# Tuning a minibinder against an SsgA family regulator

The target is an SsgA family protein from Kitasatospora, a member of a group that regulates sporulation and cell division in actinomycetes. The site considered here is a largely hydrophobic surface of beta strands, bordered by loops that carry a histidine and some acidic residues.

Target sequence: MTPEDPSGVPPQRSGAATCALRLELRAVILPGLSVPVAARLRYVRAEPYAVYLDTHVDMHAPITWVFARELLATGLHQWAGLGDVSVHPGTDGEADTVYICLGYEDEGVVLRAPAHEVRDFLRQTECLVPLGLEGEHLDLDALARRLLGPSSPDPGTPDPGTPGP

The starting design was a helical minibinder of 91 residues: GRRRRRRRDEAVAKLFLFLYNLFKYLKRQIREVEREIEEIEEEGGDDEEEYEELVEKLKVLIGLAEYVKMMMENLLRNYPNLPYEIRRFRR

Backbone model:
């Protein structure tokens, strides 16, 4: 049993409650032309259903994408999509390839990743929380703090259910 | 409500900022290749094949940077609220 950090934030002392993998992605811009993107996949036990993808970790303002771990796991074998993110394996002739598509509807970018690195990351996450057992590791008090903290809508933010004209 | 529009606007803002990072990366690469070309030109050596490879690489990088800029300009054109959404995202 790993001692809990009193701060309620993923520990900065050891990697037992988190795992991360640095990897190089390729942003596919034109046929046959791609641009390297320094990136990092992250997982924390306290948020057992989610994975974090930080893009441009070598820059001042990286962009972080959050999506379901199950989407990434399924996407290694077949097309899987949810909201702004879809994941699918490479086609015939594209060994060791998985595509992560970021954006909305017709506006987006395609990131190519080495499938073995994504698979290795997922294996590391399963050492913390096996797939299918996420509910056993969910800390509801930590979740409530996250939803009510700085990432929560401010009191003056319009209600998402307000009808438009 | 209009929750689909809100989710779309946030996703497009993230996409724009991602493309801006990509554009900055490409500009840096262009400057580095220009410096390498200048070094060969100053030496005047027998590196004609290396010089030609660097010039071709420079042309490709410039084209990619222009294409990414065009993608960013298209987002601004197609999503008039994008500048406001970018400011909200950065907060």
């Amino acid at each position: 049993m790993t001692p809990e950090d009193p701060s309620g934030v993923p520990p900065q002392r050891s990697g037992a409650a988190t795992c991360a993998l640095r990897l190089e992605l390729r942003a596919v811009i034109l046929p046959g032309l791609s641009v390297p993107v320094a990136a990092r996949l992250r997982y924390v036990r306290a948020e057992p259903y989610a994975v974090y993808l930080d893009t441009h970790v070598d820059m001042h303002a990286p962009i972080t994408w959050v999506f379901a771990r199950e989407l990434l796991a399924t996407g290694l074998h077949q097309w899987a999509g949810l909201g702004d993110v879809s994941v699918h394996p490479g086609t015939d002739g594209e060994a060791d390839t998985v595509y992560i598509c970021l954006g909305y509807e017709d506006e987006g970018v395609v990131l190519r990743a080495p499938a073995h690195e994504v698979r290795d990351f997922l294996r590391q996450t399963e050492c913390l929380v096996p797939l299918g057992l996420e509910g056993e590791h969910l800390d509801l008090d930590a979740l409530a703090r996250r939803l009510l903290g700085p990432s929560s809508p401010d009191p003056g933010t319009p209600d998402p259910g307000t009808p438009g004209p | 409500g209009r929750r689909r529009r809100r989710r779309r606007d946030e996703a497009v803002a993230k996409l724009f900022l991602f493309l801006y990072n990509l554009f900055k990366y490409l500009k840096r690469q262009i400057r580095e290749v220009e410096r390498e070309i200048e070094e060969i030109e100053e030496e005047g050596g027998d590196d004609e094949e290396e010089y030609e490879e660097l010039v071709e690489k420079l042309k490709v990088l410039i084209g990619l940077a222009e294409y990414v800029k065009m993608m960013m300009e298209n987002l601004l054109r197609n999503y008039p609220n994008l500048p406001y959404e970018i400011r909200r995202f950065r907060r």

All structures and binding outcomes here came from computational prediction, and none was measured in an experiment.

In the starting model, the binder's first helix supplied most of the interface, with F18 and L22 lying against the target's strands. Its second helix added contacts near target I29 and E107. A script chose the substitutions, and each candidate was built on and compared with the baseline, meaning the best design up to that point.

## F to M at position 18, L to K at position 64

This candidate scored far below the starting design. Binder F18, in the first helix, had rested against target V37, T55, H56, V109 and L111, while L64, in the second, had covered target I29 and L33. The binder now adopted a different pose, and neither new residue held a consistent contact. Losing a broad aromatic ring and putting a charge beside hydrophobic residues could both have contributed.

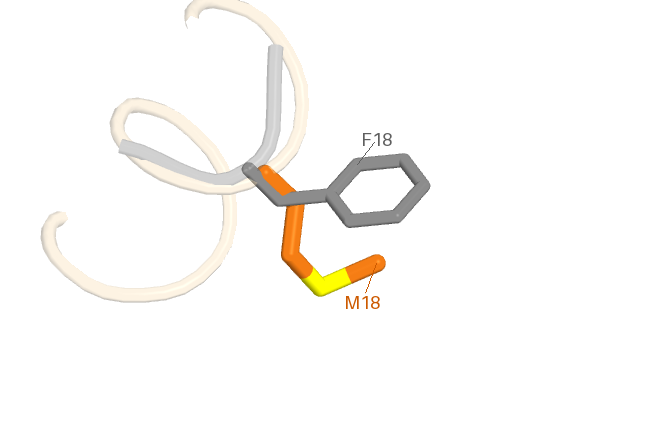
F to M at position 18, with the old binder laid onto the new pose, the old side chain gray and the new one orange; target residues, blue in close-ups, are too distant to appear here. These views use one predicted model apiece and draw its polar contacts as dashes; the text counts only contacts that most of the models share.

## K to W at position 14, L to Y at position 22

Predicted affinity decreased sharply with this pair of first-helix substitutions. Binder K14 had lain along target I63 and W65 and hydrogen bonded to the backbone of T64. Binder L22 had fitted among target A27, I29, V35 and H56. Both positions lost their contacts as the pose changed. The bulkier rings may not have fitted the original arrangement, although their separate effects are unknown.

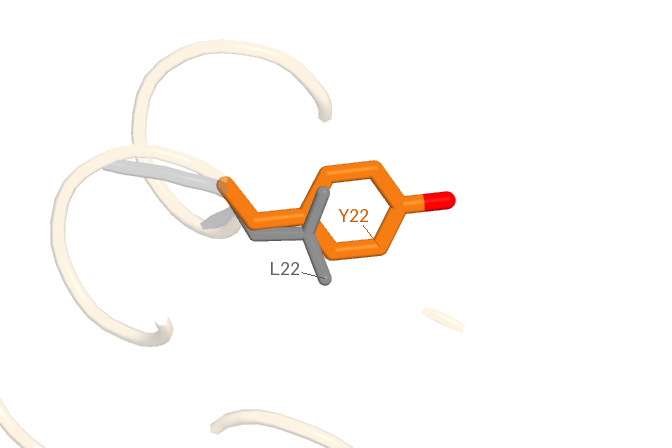
L to Y at position 22, with the old binder laid onto the new pose and no target residue near enough to draw.

## A to F at position 11

The result was a predicted gain. In the first helix, the small A11 had touched target D84 and Y104. Phenylalanine kept D84 and reached W65, L102 and G103 in place of Y104, suggesting that its ring filled hydrophobic space that a methyl group had left empty.

Elsewhere, binder N78 and Y79 gained hydrogen bonds to target E107, while binder L15 lost contact with E107 and binder Y25 with target M59. This candidate became the baseline.

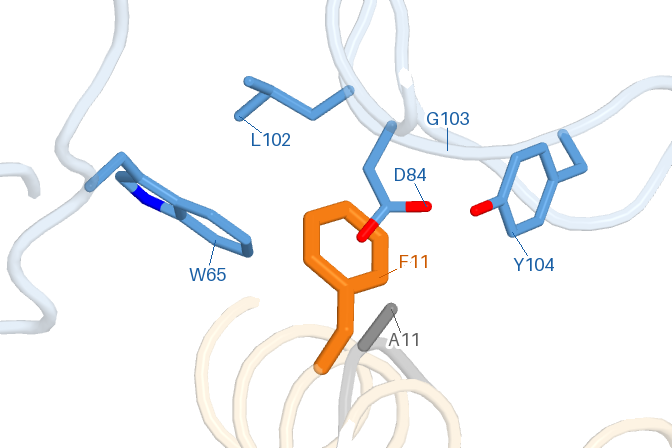
A to F at position 11, with target W65, D84, L102, G103 and Y104.

## R to K at position 8, F to I at position 18

This candidate was expected to be a much weaker binder. In the baseline's first helix, R8 had leaned on target Y104, and F18 had touched target W65 along with its original partners. The variant could not be placed reliably on the target, so there were no new contacts to interpret. Isoleucine is hydrophobic but may lack the reach of phenylalanine, and the change at position 8 could also have mattered.

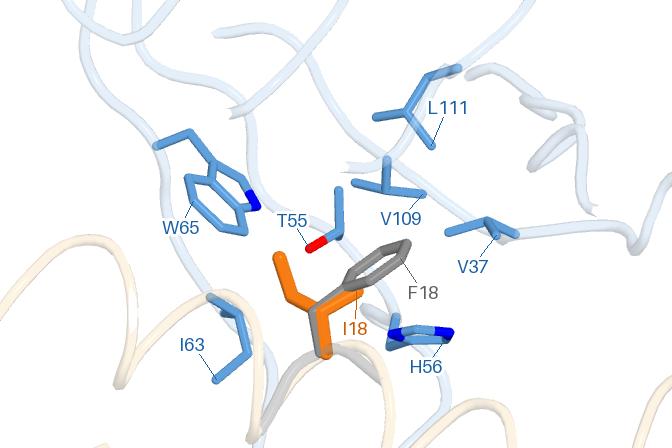
F to I at position 18, with the variant laid onto the earlier pose beside target V37, T55, H56, I63, W65, V109 and L111.

## M to K at position 71

Predicted binding was essentially unchanged. Binder M71, in the second helix, had only grazed target G108. Lysine formed hydrogen bonds to the backbone of target D106 and G108, and binder L15 and L19 picked up contacts with target L102 and V109, respectively. The new hydrogen bonds may simply have replaced ones otherwise made with water. The baseline kept methionine.

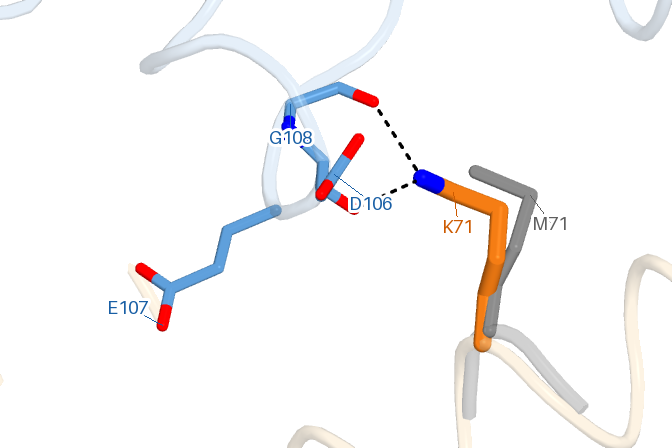
M to K at position 71, with target D106, E107 and G108.

## K to L at position 27, Y to T at position 67

Together, these substitutions were predicted to boost binding. Position 27, in the first helix, had no lasting contact with the target before or after. In the second helix, T67 touched target I29 and L30 just as tyrosine had, and elsewhere binder L19 gained a contact with target V109.

These contacts do not clearly explain the gain. Leucine might have stabilized the helix, or the smaller threonine might have let the binder settle more comfortably, but neither was tried alone. Both joined F11 in the new baseline.

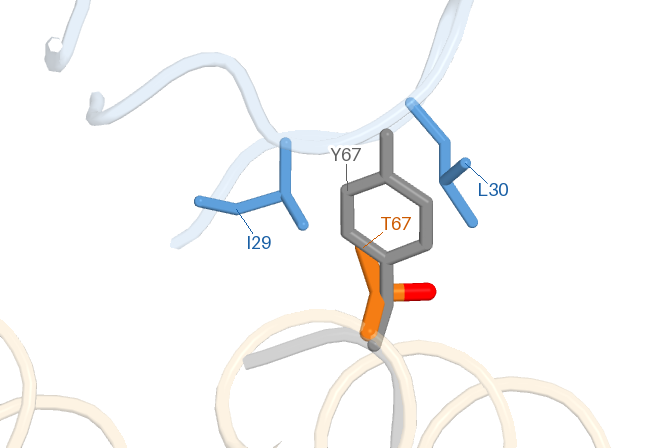
Y to T at position 67, with target I29 and L30.

## N to Q at position 21, R to Q at position 91

The candidate scored below the new baseline. Binder N21, in the first helix, had touched target H56 and M59 and hydrogen bonded to the backbone of A61. Glutamine, longer by one methylene group, preserved all of this. Position 91, at the binder's C terminus, made no stable contact in either form.

Binder F18 gained a backbone hydrogen bond to target H56, while binder L19 lost target V109. That could reflect a small shift of the helix, but the contacts offer no clear cause.

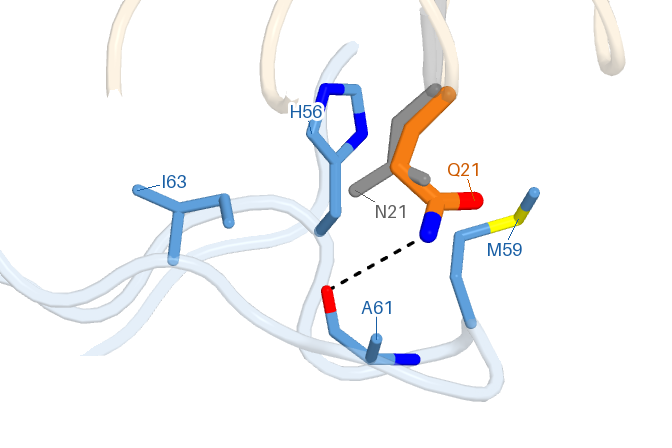
N to Q at position 21, with target H56, M59, A61 and I63.

## F to W at position 11, N to Q at position 21

A large predicted loss followed. Binder W11 touched the same target residues as F11, namely W65, D84, L102 and G103. Binder Q21 stayed against target H56 and M59 but lacked the hydrogen bond to A61. Along the same helix, L15, L19 and K24 lost their respective contacts with target W65, V109 and M59. The two larger side chains may have nudged the helix out of its close fit, even while keeping their own neighbors.

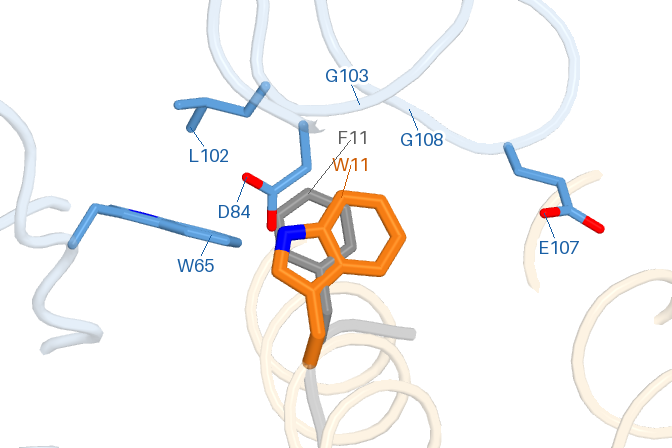
F to W at position 11, with target W65, D84, L102, G103, E107 and G108.

## F to V at position 18

This single substitution was predicted to diminish binding greatly. Binder F18 had spanned target V37, T55, H56, W65, V109 and L111, whereas valine made no persistent contact and the binder moved to another pose. With nothing else altered, the loss can be assigned to position 18. A short, branched side chain apparently could not cover this broad patch, despite being hydrophobic.

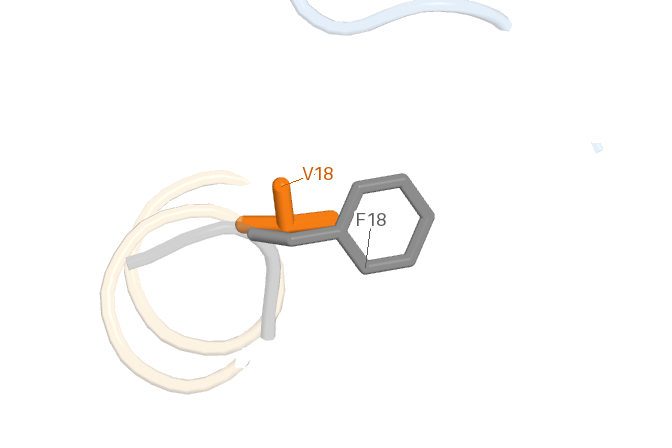
F to V at position 18, with the old binder laid onto the new pose and no target residue within drawing range.

## L to N at position 15, N to Q at position 21

Predicted affinity fell steeply. Binder L15, in the first helix, had sat against target W65 and V109. Asparagine kept those neighbors, but its polar amide was probably a poor match for them. Binder Q21 touched target H56 and A61, without the earlier M59 contact or backbone hydrogen bond.

Binder L19 and V60 also lost target V109 and L33, respectively. Binder F18 and L64 added contacts, which evidently did not compensate.

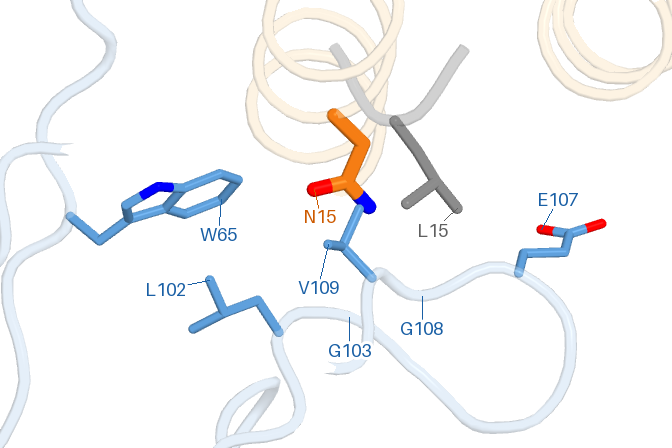
L to N at position 15, with target W65, L102, G103, E107, G108 and V109.

## L to N at position 15, L to T at position 22

This pair was expected to give a weaker binder. Binder N15 again stayed beside target W65 and V109. Binder L22 had touched target A27, V35 and H56, while threonine kept V35 and hydrogen bonded to H56, leaving A27 to binder F18. Once more, binder L19 and V60 lost their contacts. Both candidates containing N15 fared poorly, which suggests a preference for leucine there, though the substitution was never isolated.

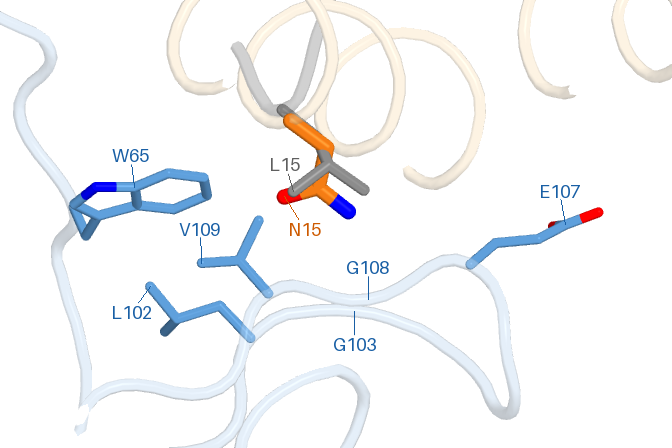
L to N at position 15 in this candidate, with target W65, L102, G103, E107, G108 and V109.

## N to Q at position 21, L to M at position 64

The outcome was a predicted loss. Binder M64 retained leucine's contacts with target I29 and L33, and binder Q21 retained target H56, M59 and the hydrogen bond to A61. As in every candidate containing Q21, the backbone of binder F18 gained a hydrogen bond to target H56 and binder L19 lost target V109. The recurring pattern suggests that glutamine altered how the helix sat, although it always came with another substitution.

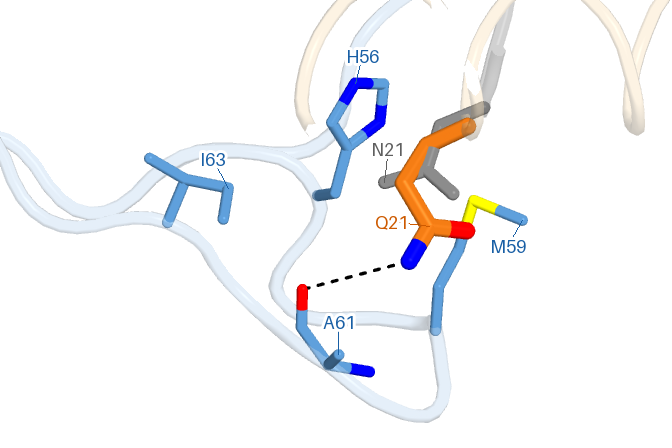
N to Q at position 21 in this candidate, with target H56, M59, A61 and I63.

## L to T at position 22, M to K at position 71

This candidate scored about level with the baseline and was not adopted. Binder T22 again touched target V35 and hydrogen bonded to H56, with binder F18 taking over target A27. These interactions may have offset the loss of leucine's bulk. Binder M71 had brushed target G108 and V109, whereas K71 only brushed I29. Its earlier backbone hydrogen bonds did not recur, so they were probably not a dependable anchor.

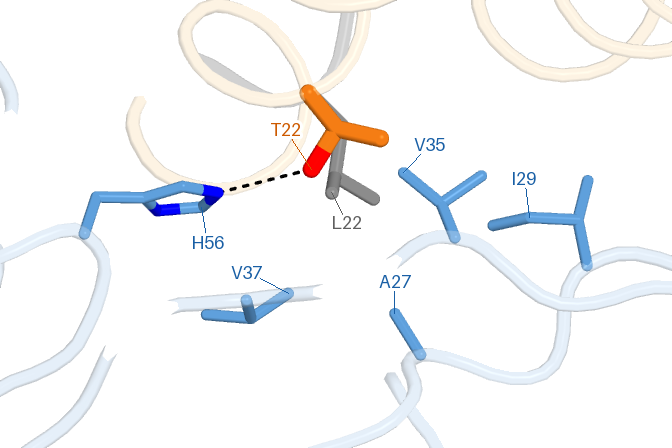
L to T at position 22, with target A27, I29, V35, V37 and H56.

## G to F at position 44

Predicted affinity stayed about the same. Position 44 lay in a binder loop, and neither glycine nor phenylalanine engaged the target. The added ring presumably had no target surface to cover, and the baseline kept glycine.

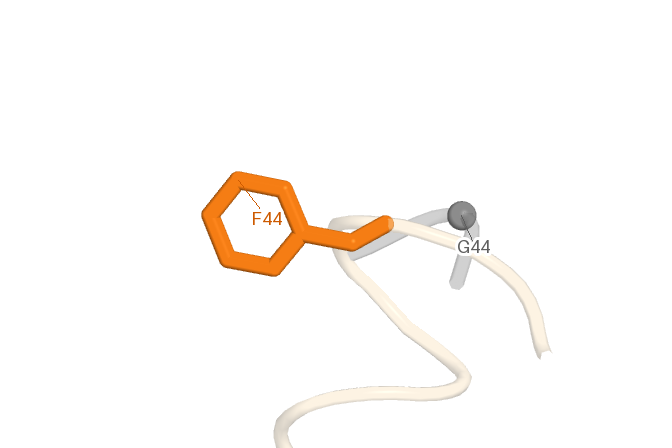
G to F at position 44, with the old binder laid onto the new pose and no target residue close enough to show.

## F to R at position 18, Y to M at position 79

These substitutions were predicted to weaken binding severely. Binder F18 had occupied the hydrophobic center of the site, and Y79, in the loop after the second helix, had both touched and hydrogen bonded to target E107. The pose changed, and neither replacement held on to the target. Burying arginine's charge would probably be costly, and methionine lacks the hydroxyl that lets tyrosine bond to a carboxylate.

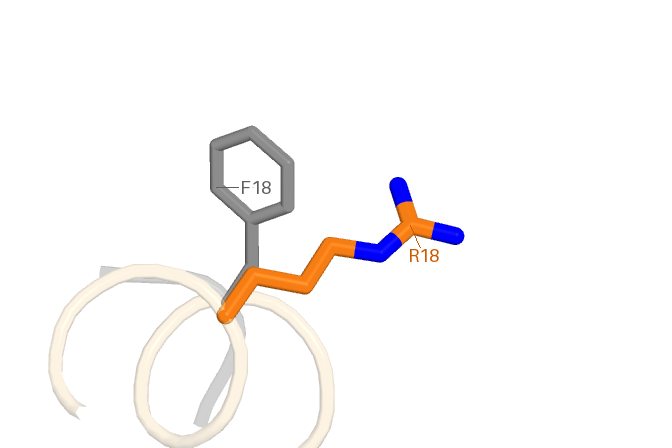
F to R at position 18, with the old binder laid onto the new pose and no target residue near enough to appear.

## F to E at position 11, L to I at position 19

The candidate scored far below the baseline, and its position on the target was too uncertain to read contacts from. Binder F11 had nestled against target W65, D84, L102 and G103, and binder L19 against V109. Glutamate would put a negative charge near D84 and among hydrophobic side chains, a plausible reason for the loss. Isoleucine, which suits helices less well than leucine, may also have contributed.

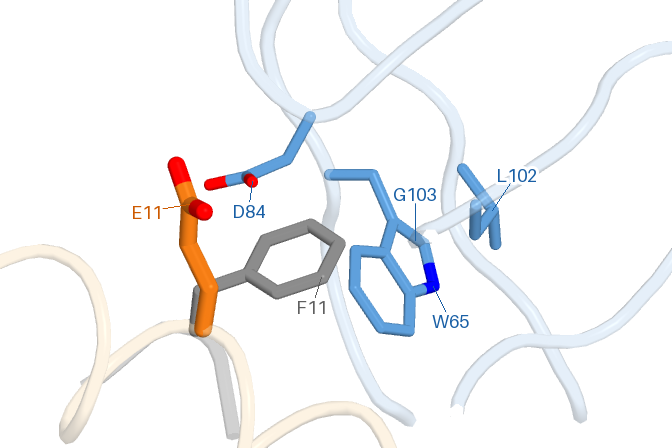
F to E at position 11, with the variant laid onto the earlier pose beside target W65, D84, L102 and G103.

## The final design

The best design carried A to F at position 11, K to L at position 27 and Y to T at position 67. It scored far above the starting design, and its interface was predicted with confidence.

Final sequence: GRRRRRRRDEFVAKLFLFLYNLFKYLLRQIREVEREIEEIEEEGGDDEEEYEELVEKLKVLIGLAETVKMMMENLLRNYPNLPYEIRRFRR

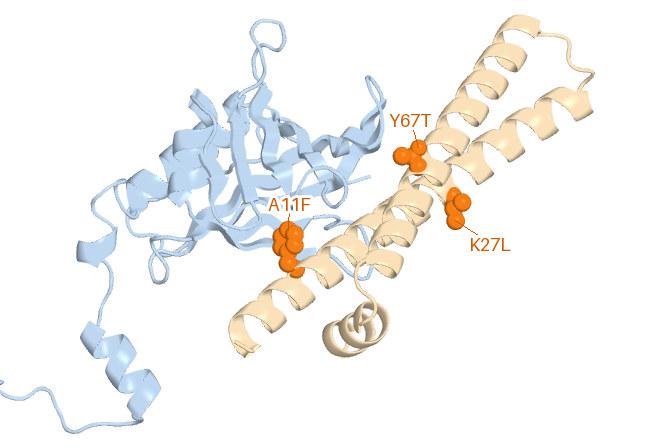
The final complex, with the target pale blue, the binder pale orange and the side chains that differ from the start as orange spheres.

## What this target wants from a binder

The predictions favor a helix that presents two phenylalanines to the target. Binder F18 covers the patch around target V37, W65, V109 and L111, and every candidate that replaced it suffered a large predicted loss. Binder F11 reaches target W65 and L102, and it was the only substitution to give a predicted gain alone.

Around these, the favored design has leucine at positions 15 and 19, with K14 and N21 hydrogen bonding to the target backbone at T64 and A61. Position 22 suits leucine, although threonine was tolerated alongside K71. On the second helix, V60, L64, T67 and V68 cover the hydrophobic stretch of target I29, L30 and L33, while binder N78 and Y79 offer hydrogen bonds to target E107.

The predictions argue against giving up the ring at position 18. With less certainty, because the substitutions came in pairs, they also disfavor charge at positions 11, 18 and 64, a polar residue at 15, glutamine at 21, tryptophan at 11 or 14, and tyrosine at 22. Extra hydrogen bonds did not reliably raise predicted affinity, and the models mainly favor hydrophobic side chains sized to fit the surface beneath them.